A nanobody against a Peptostreptococcus DUF1659 protein

The target is a DUF1659 domain-containing protein from Peptostreptococcus, possibly a single domain of it: MAKLEDKEITLKMVFSKGETNTGKKKLMSLSIKNINKGASDDDIYQLANELASLQSLPLLGIHRLQSEIVVDE

The starting binder is a nanobody of 120 residues: QVQLQESGGGLVQAGGSLRLSCAASGSIFSRLIFDWDRQAPGKQRELVATINPNGYTYYADSVKGRFTISRDNAKNTVYLQMNSLKPEDTAVYYCNALELLNYDNVKQYWGQGTQVTVSS

The two are predicted to dock like this:
């Protein structure tokens, strides 16, 4: 019987790194791996805001990535 | 598709206020990031303010404390409240939208611009 193991949560934040002279955005991302598996979406959102306050770049988006391994039990 | 229409520009005395609006078409408004950019004659286009879907705001140092970006998802409209205007704020102001497709992929939508002129 299959099951999921090794849940890993990554917070990925996408920032604007600037613009070309035509206004096209340049992107930068910051990833924080191994987020506490019990963290709520509100906890992740608050963490992202705190980390964004340490950057002097516009925060464009916040992504929660979750991966798991499918194994045979 | 997203289409953007700016309005609210015009001529105003130094120290005055203006409110720019950016009406957006389409069903994805609440997922878009919005920028206000500006470009003065002979100068490069510069970022003025950003608002993301979560309500996080960013302001250029030159406008902090004077300008406020906001969004109204019910009206599919983004605003730029400009207070304490100075002659150096004179520019064409552009509303731009970004659709973040994933961490590395963004689709951009451009407004046509609205002129703001601040007289002394």
């Amino acid at each position: 019987m299959a099951k999921l193991e090794d849940k890993e949560i990554t917070l990925k934040m996408v920032f604007s790194k600037g613009e070309t002279n035509t206004g096209k955005k340049k992107l930068m991302s910051l990833s924080i791996k191994n987020i506490n598996k019990g963290a709520s979406d509100d906890d992740i959102y608050q963490l992202a805001n705190e980390l964004a306050s340490l950057q002097s770049l516009p925060l464009l988006g916040i992504h929660r990535l979750q991966s798991e391994i499918v194994v045979d039990e | 598709q997203v289409q953007l229409q700016e309005s609210g520009g015009g001529l105003v005395q130094a120290g005055g206020s203006l409110r720019l609006s950016c009406a957006a078409s389409g069903s994805i408004f609440s997922r878009l990031i919005f920028d206000w950019d500006r470009q003065a004659p002979g100068k490069q286009r510069e970022l003025v303010a950003t608002i993301n879907p979560n309500g996080y705001t960013y302001y250029a140092d030159s406008v902090k404390g004077r300008f406020t970006i906001s969004r109204d998802n019910a009206k599919n409209t983004v605003y730029l409240q400009m207070n304490s205007l100075k002659p150096e704020d004179t520019a064409v102001y552009y509303c731009n939208a970004l659709e973040l497709l994933n961490y590395d992929n963004v689709k951009q939508y451009w407004g046509q611009g609205t002129q703001v002129t601040v007289s002394s």

The site spans a target helix (Y45, A48, N49, A52), a loop (S56 to L59) and strands carrying K12, V14, K25, L27 and L60 to H63, among others. The binder's CDR2 faces the helix and loop, while its CDR3 lies across the strands. Residues are numbered sequentially along each chain, not by an antibody scheme. All structures and outcomes here are computed, and none is measured. Each trial applies its swaps to the working design, the best one so far.

1. Is the variant with Y56V, Y58V and N105T predicted to bind worse than the working design? Yes, it is worse. In CDR2, binder Y56 lies against target A52 and L59, and binder Y58 against target L57 and P58; N105 in CDR3 only grazes target L27. The variant has no reliable pose, so its contacts are unknown. Valine may be too short to cover what the rings cover. The starting design stays.

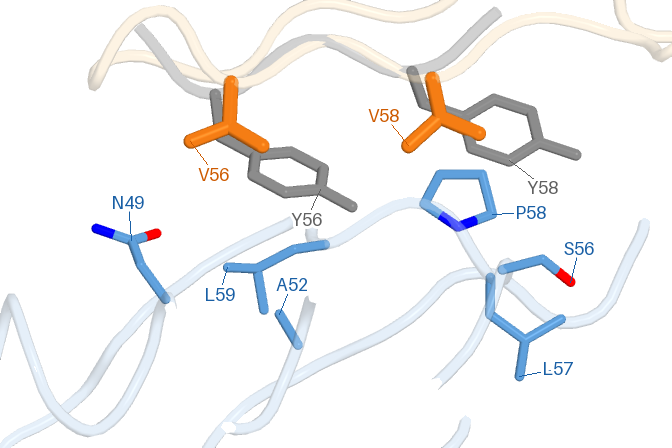
Binder Y58V and Y56V near target A52, L57, P58 and L59, with old side chains gray, new ones orange and target residues blue. Each close-up shows one of several predicted models, with close polar atoms joined by dashes; a bond that most other predictions lack is treated as absent in the text.

2. Do Y58W and D104N make this a weaker binder in the model? Not weaker, just about equivalent. Binder W58 keeps the tyrosine's packing on target L57 and P58 and adds a hydrogen bond to the backbone of target S56. Binder residue 104, in CDR3, brushes target L27 either way. Another aromatic ring seems acceptable at 58, but with no clear gain the working design is unchanged.

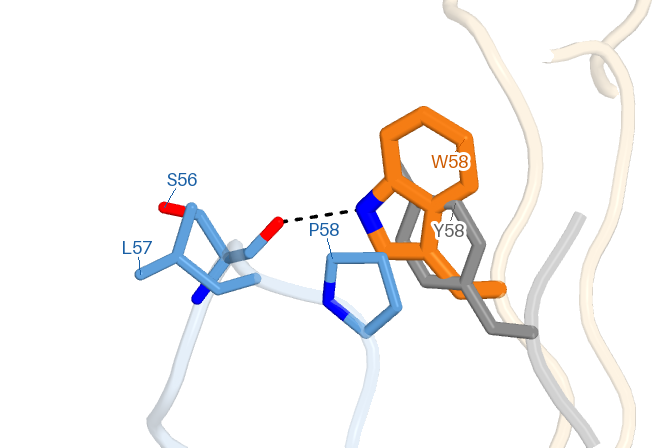
Binder Y58W beside target S56, L57 and P58.

3. Do N52E, Y58V and D104W give the target a stronger predicted partner? No, a much weaker one, and they are dropped. Binder N52, in CDR2, hydrogen-bonds to the backbone of target L59 and rests on L60. Glutamate is longer, charged and unable to donate that bond, and position 58 again loses its ring. Either could matter, as could the bulky W104, but no dependable pose emerges to tell them apart.

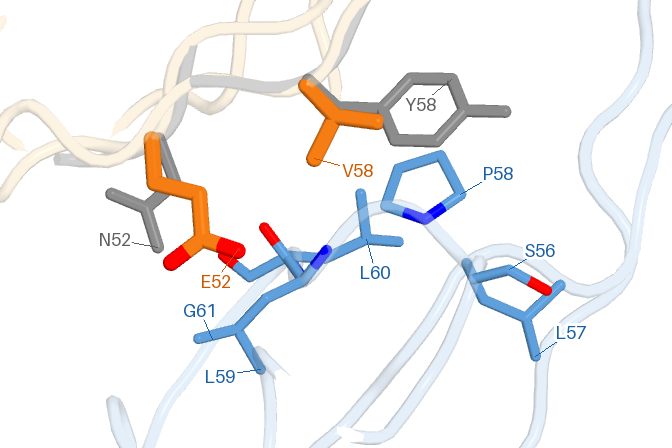
Binder N52E and Y58V near target P58, L59 and L60, with the variant laid onto the earlier design's pose.

4. With P53A and Y58I, would the binder be expected to hold on more firmly? No, far less firmly. Binder P53 hardly touches target L60, though proline may help shape CDR2. Isoleucine at 58 is hydrophobic but lacks a flat face to lay against target P58. These are only possible reasons, since the model cannot place the variant with confidence. Neither swap is kept.

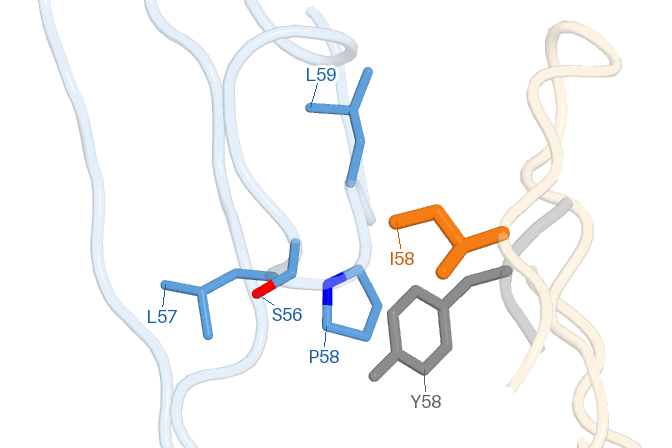
Binder Y58I by the target loop from S56 to L59.

5. How do N54G, D104E and N105P look for predicted binding? Poor; binding deteriorates, and the working design stands. Binder N54, in CDR2, packs against target Y45 and hydrogen-bonds to it through its own backbone, while binder 104 and 105 only skim target L27. Glycine may loosen one loop and proline constrain the other, but the pose is too uncertain to say.

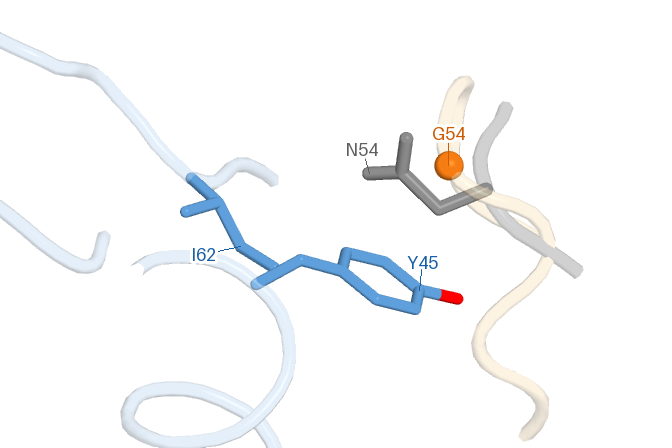
Binder N54G near target Y45 and I62.

6. Is the variant with L100F and Y103S predicted to bind worse? No, it is better. In CDR3, binder F100 keeps leucine's contacts with target V14, L60 and H63 and extends to G61, where the absence of a side chain plausibly leaves room for a ring. Binder S103 gives up tyrosine's contact with target L65 but hydrogen-bonds to target K12, and binder D104 now forms a salt bridge with that lysine. Elsewhere, binder Y56 loses target A52. Both swaps enter the working design, with the credit undivided.

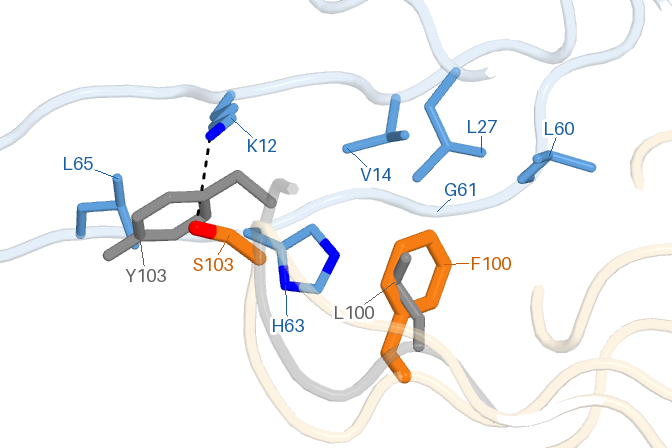
Binder L100F and Y103S among target K12, V14, L60, G61, H63 and L65.

7. Do L98R, F100L and D104E weaken the modelled binding? Yes, greatly, and all are discarded. Binder L98, in CDR3, sits against target K25 and L60, so arginine would bring positive charge next to a lysine. The variant also removes the ring at 100 and lengthens the acid paired with target K12. Without a trustworthy pose, none can be singled out.

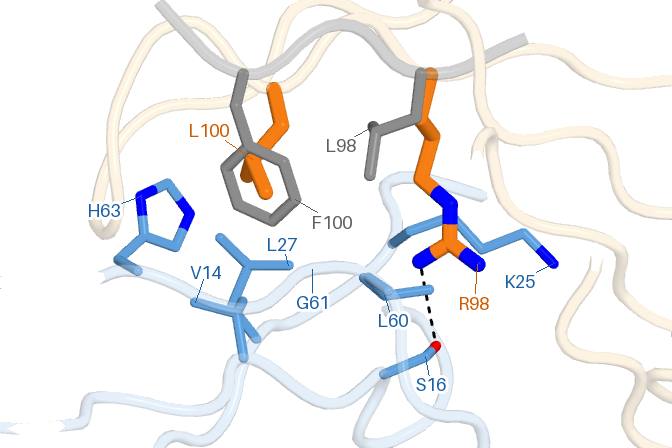
Binder F100L and L98R near target V14, K25, L60, G61 and H63.

8. Do Y56F and F100L give the target a stronger partner in the model? No, a weaker one. Binder Y56 rests only on target L59, whereas F56 also reaches Y45, N49, A52 and I62. Binder L100, however, keeps target V14 and L60 while losing G61 and H63. The loss on the strands may outweigh the broader contact with the helix. The working design keeps Y56 and F100.

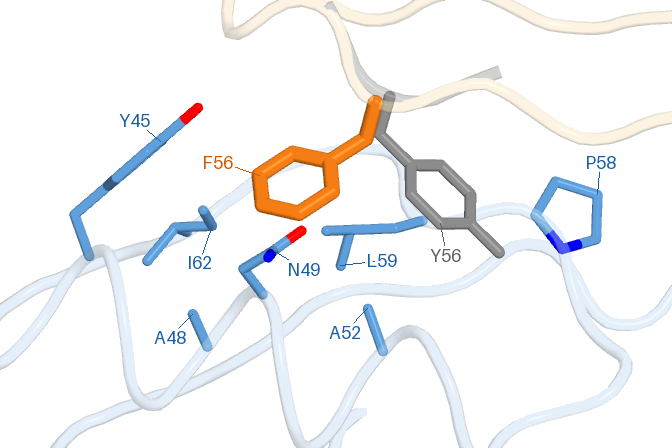
Binder Y56F among target Y45, N49, A52, L59 and I62.

9. Would N54M and F100L be expected to give a firmer hold? No, a less firm one, so neither is adopted. Binder M54 keeps the packing on target Y45, adds a backbone hydrogen bond to it and reaches I62, and binder Y58 picks up target S56. But binder L100 retains only target L60. Again, extra CDR2 contacts seem not to make up for the missing phenylalanine.

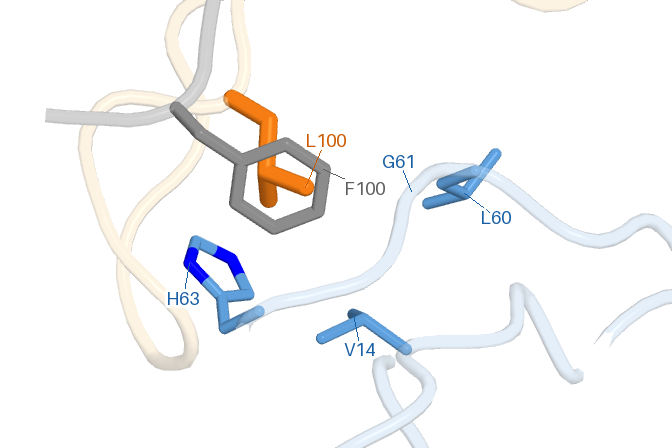
Binder F100L facing target V14, L60, G61 and H63.

10. How do D35L and Y58E look in the prediction? Very poor; binding deteriorates sharply. Binder D35, in CDR1, lies near the like-charged target E19 but forms a salt bridge with target K25. Leucine removes both the possible repulsion and the bridge, while glutamate at 58 puts a charge where a ring covers target P58. No convincing pose is found, and the working design remains.

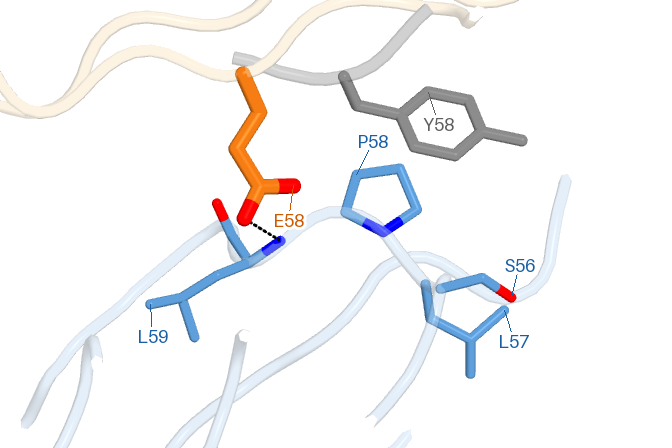
Binder Y58E next to target S56, L57, P58 and L59.

11. Is the variant with D35W, N54V and Y56I a worse predicted binder? Yes, far worse, and it is set aside. Tryptophan cannot pair with target K25 as binder D35 does, and it needs much more room. Branched side chains also replace binder N54, on target Y45, and binder Y56, on target L59. The pose is unresolved, so the lost salt bridge is only a suspect shared with trial 10.

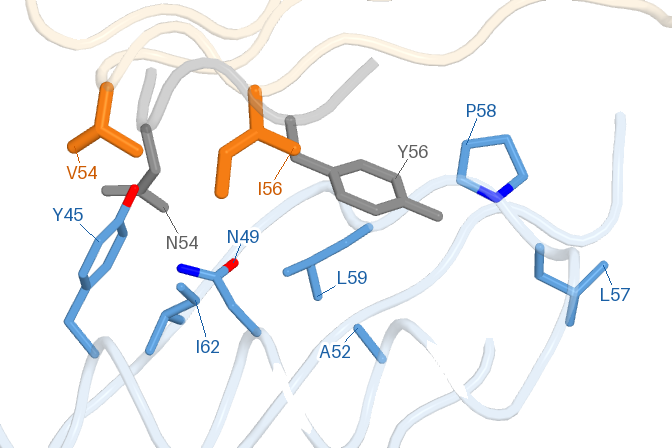
Binder Y56I and N54V near target Y45, N49, A52 and L59.

12. Do G55R and Y56D make this a weaker binder in the model? Not weaker; stronger, in fact. Binder position 55, in CDR2, has no lasting target contact as either glycine or arginine. Binder D56 trades tyrosine's packing on target L59 for glancing contact with Y45, N49 and L59. The contacts do not explain the gain. Both swaps are carried forward.

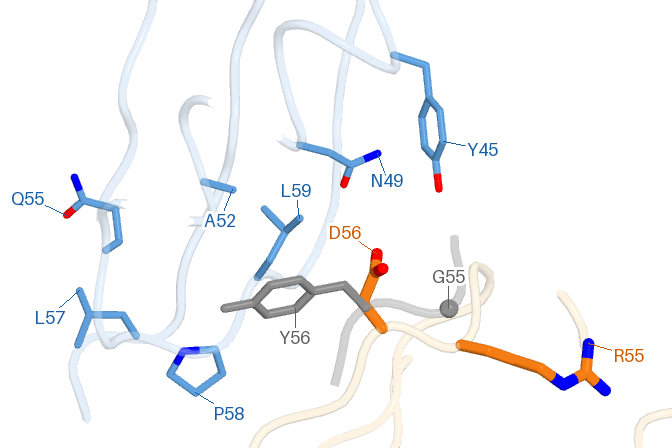
Binder Y56D and G55R near target Y45, N49 and L59.

13. Do D56F, D104H and N105D give the target a stronger predicted partner? No, a weaker one. Binder F56 settles against target N49 and L59, which aspartate only brushes. Binder H104, though, loses the salt bridge to target K12 and just grazes K12 and L27, while binder 105 has no steady contact before or after. The broken charge pair is a plausible cause, and the working design is unchanged.

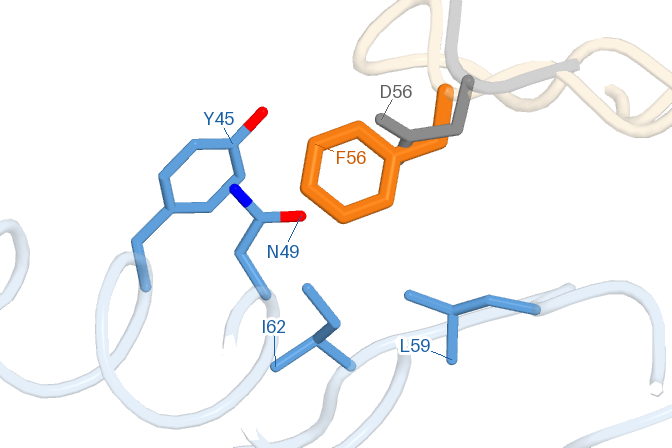
Binder D56F beside target Y45, N49, L59 and I62.

14. With I33V, N54A and D56F, would the binder be expected to hold on more firmly? Yes, more firmly. Binder V33, in CDR1, stays on target L60, and binder A54 packs on target Y45, which N54 by now hardly touches. Binder F56 nestles among target Y45, A48, N49, A52, L59 and I62, a largely nonpolar patch suited to a ring. Binder N52 regains target L60, while binder Y58 loses target L57. Unlike trials 8 and 13, this one introduces F56 with both F100 and D104 intact, which may let it pay off. All three swaps join the working design.

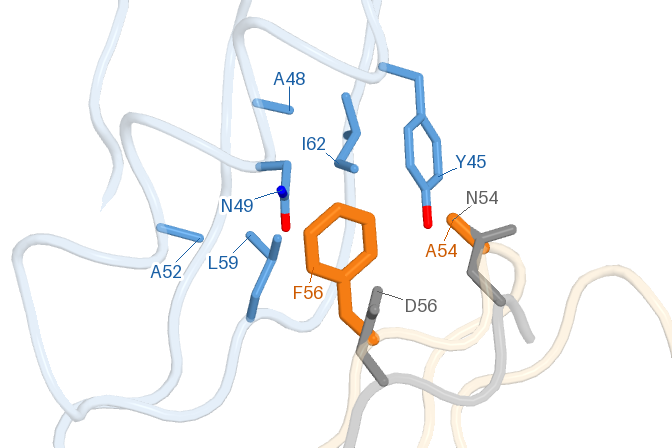
Binder D56F and N54A among target Y45, A48, N49, A52, L59 and I62.

15. How do Y58K, L98F and S103R look for modelled binding? Very poor; binding falls steeply, and none is kept. Binder K58 still meets target P58 but loses S56, and binder F98 lies on target K25 much as leucine does. Binder R103 keeps the backbone hydrogen bond to target K12, but loses serine's side-chain bond, shifts from target H63 to L65 and places positive charge near K12. That repulsion and the lost ring at 58 may both contribute.

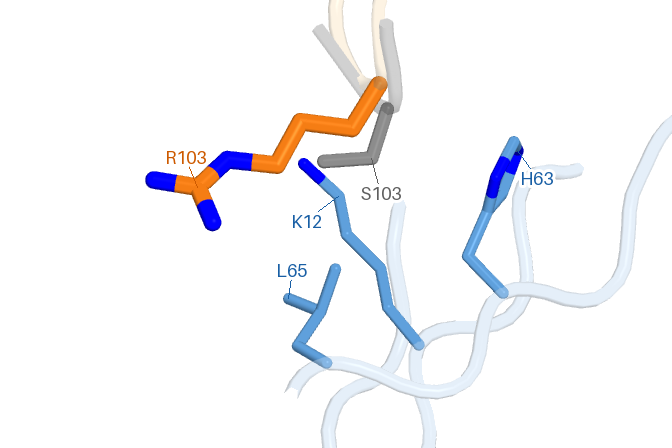
Binder S103R near target K12, H63 and L65.

16. Is the variant with N52H, Y58W and S103N predicted to bind worse? Yes, much worse. Binder H52 packs on target L59, L60 and I62 but loses asparagine's hydrogen bond to the L59 backbone, and binder F56 loses target A52. Binder N103 trades a side-chain hydrogen bond with target K12 for one with H63. Binder W58 makes the same contacts as in trial 2, where it seems harmless, so suspicion falls more on 52 and 103. The working design stays.

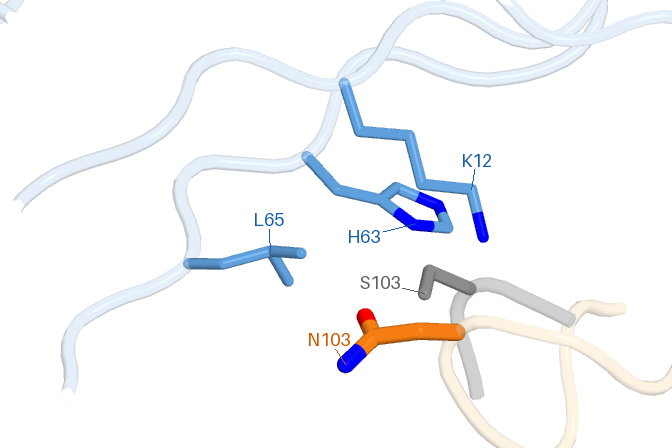
Binder S103N beside target K12, H63 and L65.

17. Do F100L and D104E weaken the predicted binding? Yes, by a wide margin, and both are dropped. Binder E104 preserves the salt bridge to target K12, but binder L100 touches only target V14, letting go of L60, G61 and H63. Binder Q108 also loses its packing on target K24 and K25, and small CDR2 gains do not compensate. Every return to leucine at 100 has fared worse, which points to the ring, though the swap never comes alone.

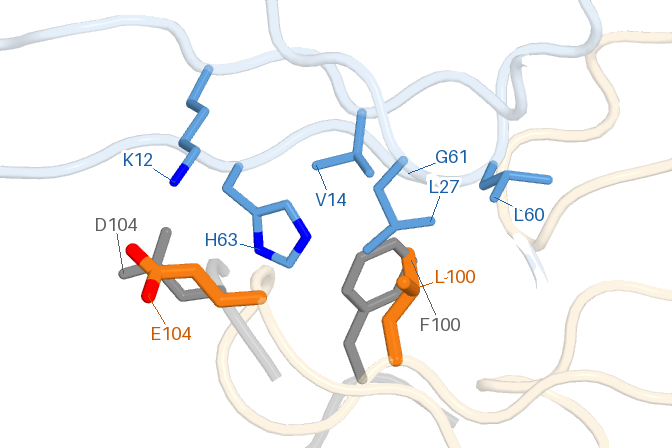
Binder F100L and D104E near target K12, V14, L60, G61 and H63.

18. Do P53R and F100Y give the target a stronger partner in the model? No, a far weaker one. Binder R53 loses proline's faint contact with target L60, while binder Y100 touches the same target residues as phenylalanine. Binder L47, A54 and Y58 even gain contacts, so the contacts do not account for the drop. The added hydroxyl may fit poorly, or CDR2 may need its proline, which trial 4 also removes. Neither swap is retained.

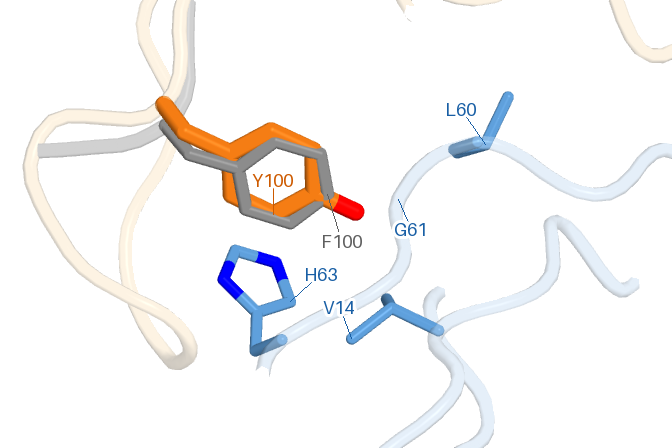
Binder F100Y against target V14, L60, G61 and H63.

19. Would L98N and V106A be expected to give a firmer hold? No, a far looser one. Binder N98 still touches target K25, though with less nonpolar surface, and A106 loses valine's contact with target L27. Binder F100 slips off target G61, and binder Q108 loses its packing on target K24 and its hydrogen bond to the K25 backbone. Although binder A54 gains a backbone bond to target Y45, CDR3 appears less well seated. The swaps are discarded.

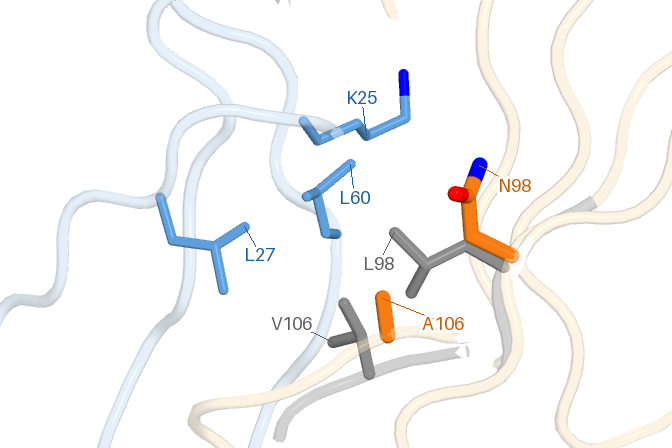
Binder L98N and V106A near target K25, L27 and L60.

The best design overall comes from trial 14. It carries I33V, N54A, G55R, Y56F, L100F and Y103S, has a confidently modelled interface and is predicted to bind far better than the start.

Its sequence is: QVQLQESGGGLVQAGGSLRLSCAASGSIFSRLVFDWDRQAPGKQRELVATINPARFTYYADSVKGRFTISRDNAKNTVYLQMNSLKPEDTAVYYCNALEFLNSDNVKQYWGQGTQVTVSS

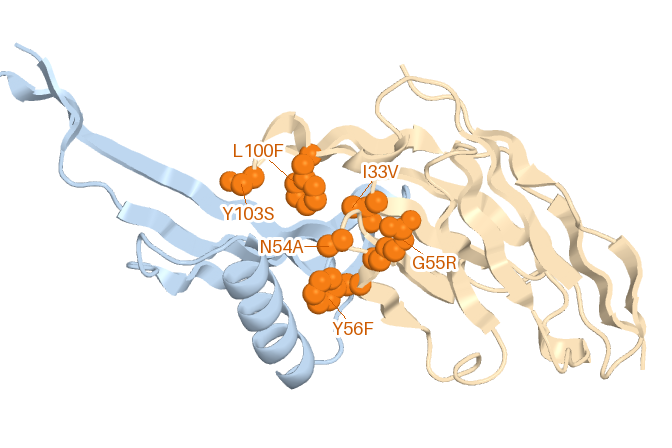
The whole final complex, with the target pale blue, the binder pale orange and the side chains that differ from the start shown as orange spheres.

On the target's strands, the predictions favor phenylalanine at binder 100, covering target V14, L60, G61 and H63. Beside it they favor a small hydrogen-bonding serine at binder 103 and aspartate at 104, both engaging target K12. Binder D35 pairs with target K25, and the nonpolar binder L98 and V106 rest on target K25 and L27, with binder Q108 bonding to the backbone nearby.

On the helix and loop, they favor phenylalanine at binder 56 together with a small alanine at 54, an aromatic residue at 58 over target P58, and asparagine at 52 for the backbone of target L59. Binder R55 comes along without an evident role in contact.

Most swaps come in groups, so the warnings are inferences. The predictions argue against leucine or tyrosine at binder 100, nonaromatic side chains at 58, replacing N52 or P53, trimming the hydrophobic residues at 98 and 106, removing the acids at 35 and 104, and placing positive charge beside target K12 or K25.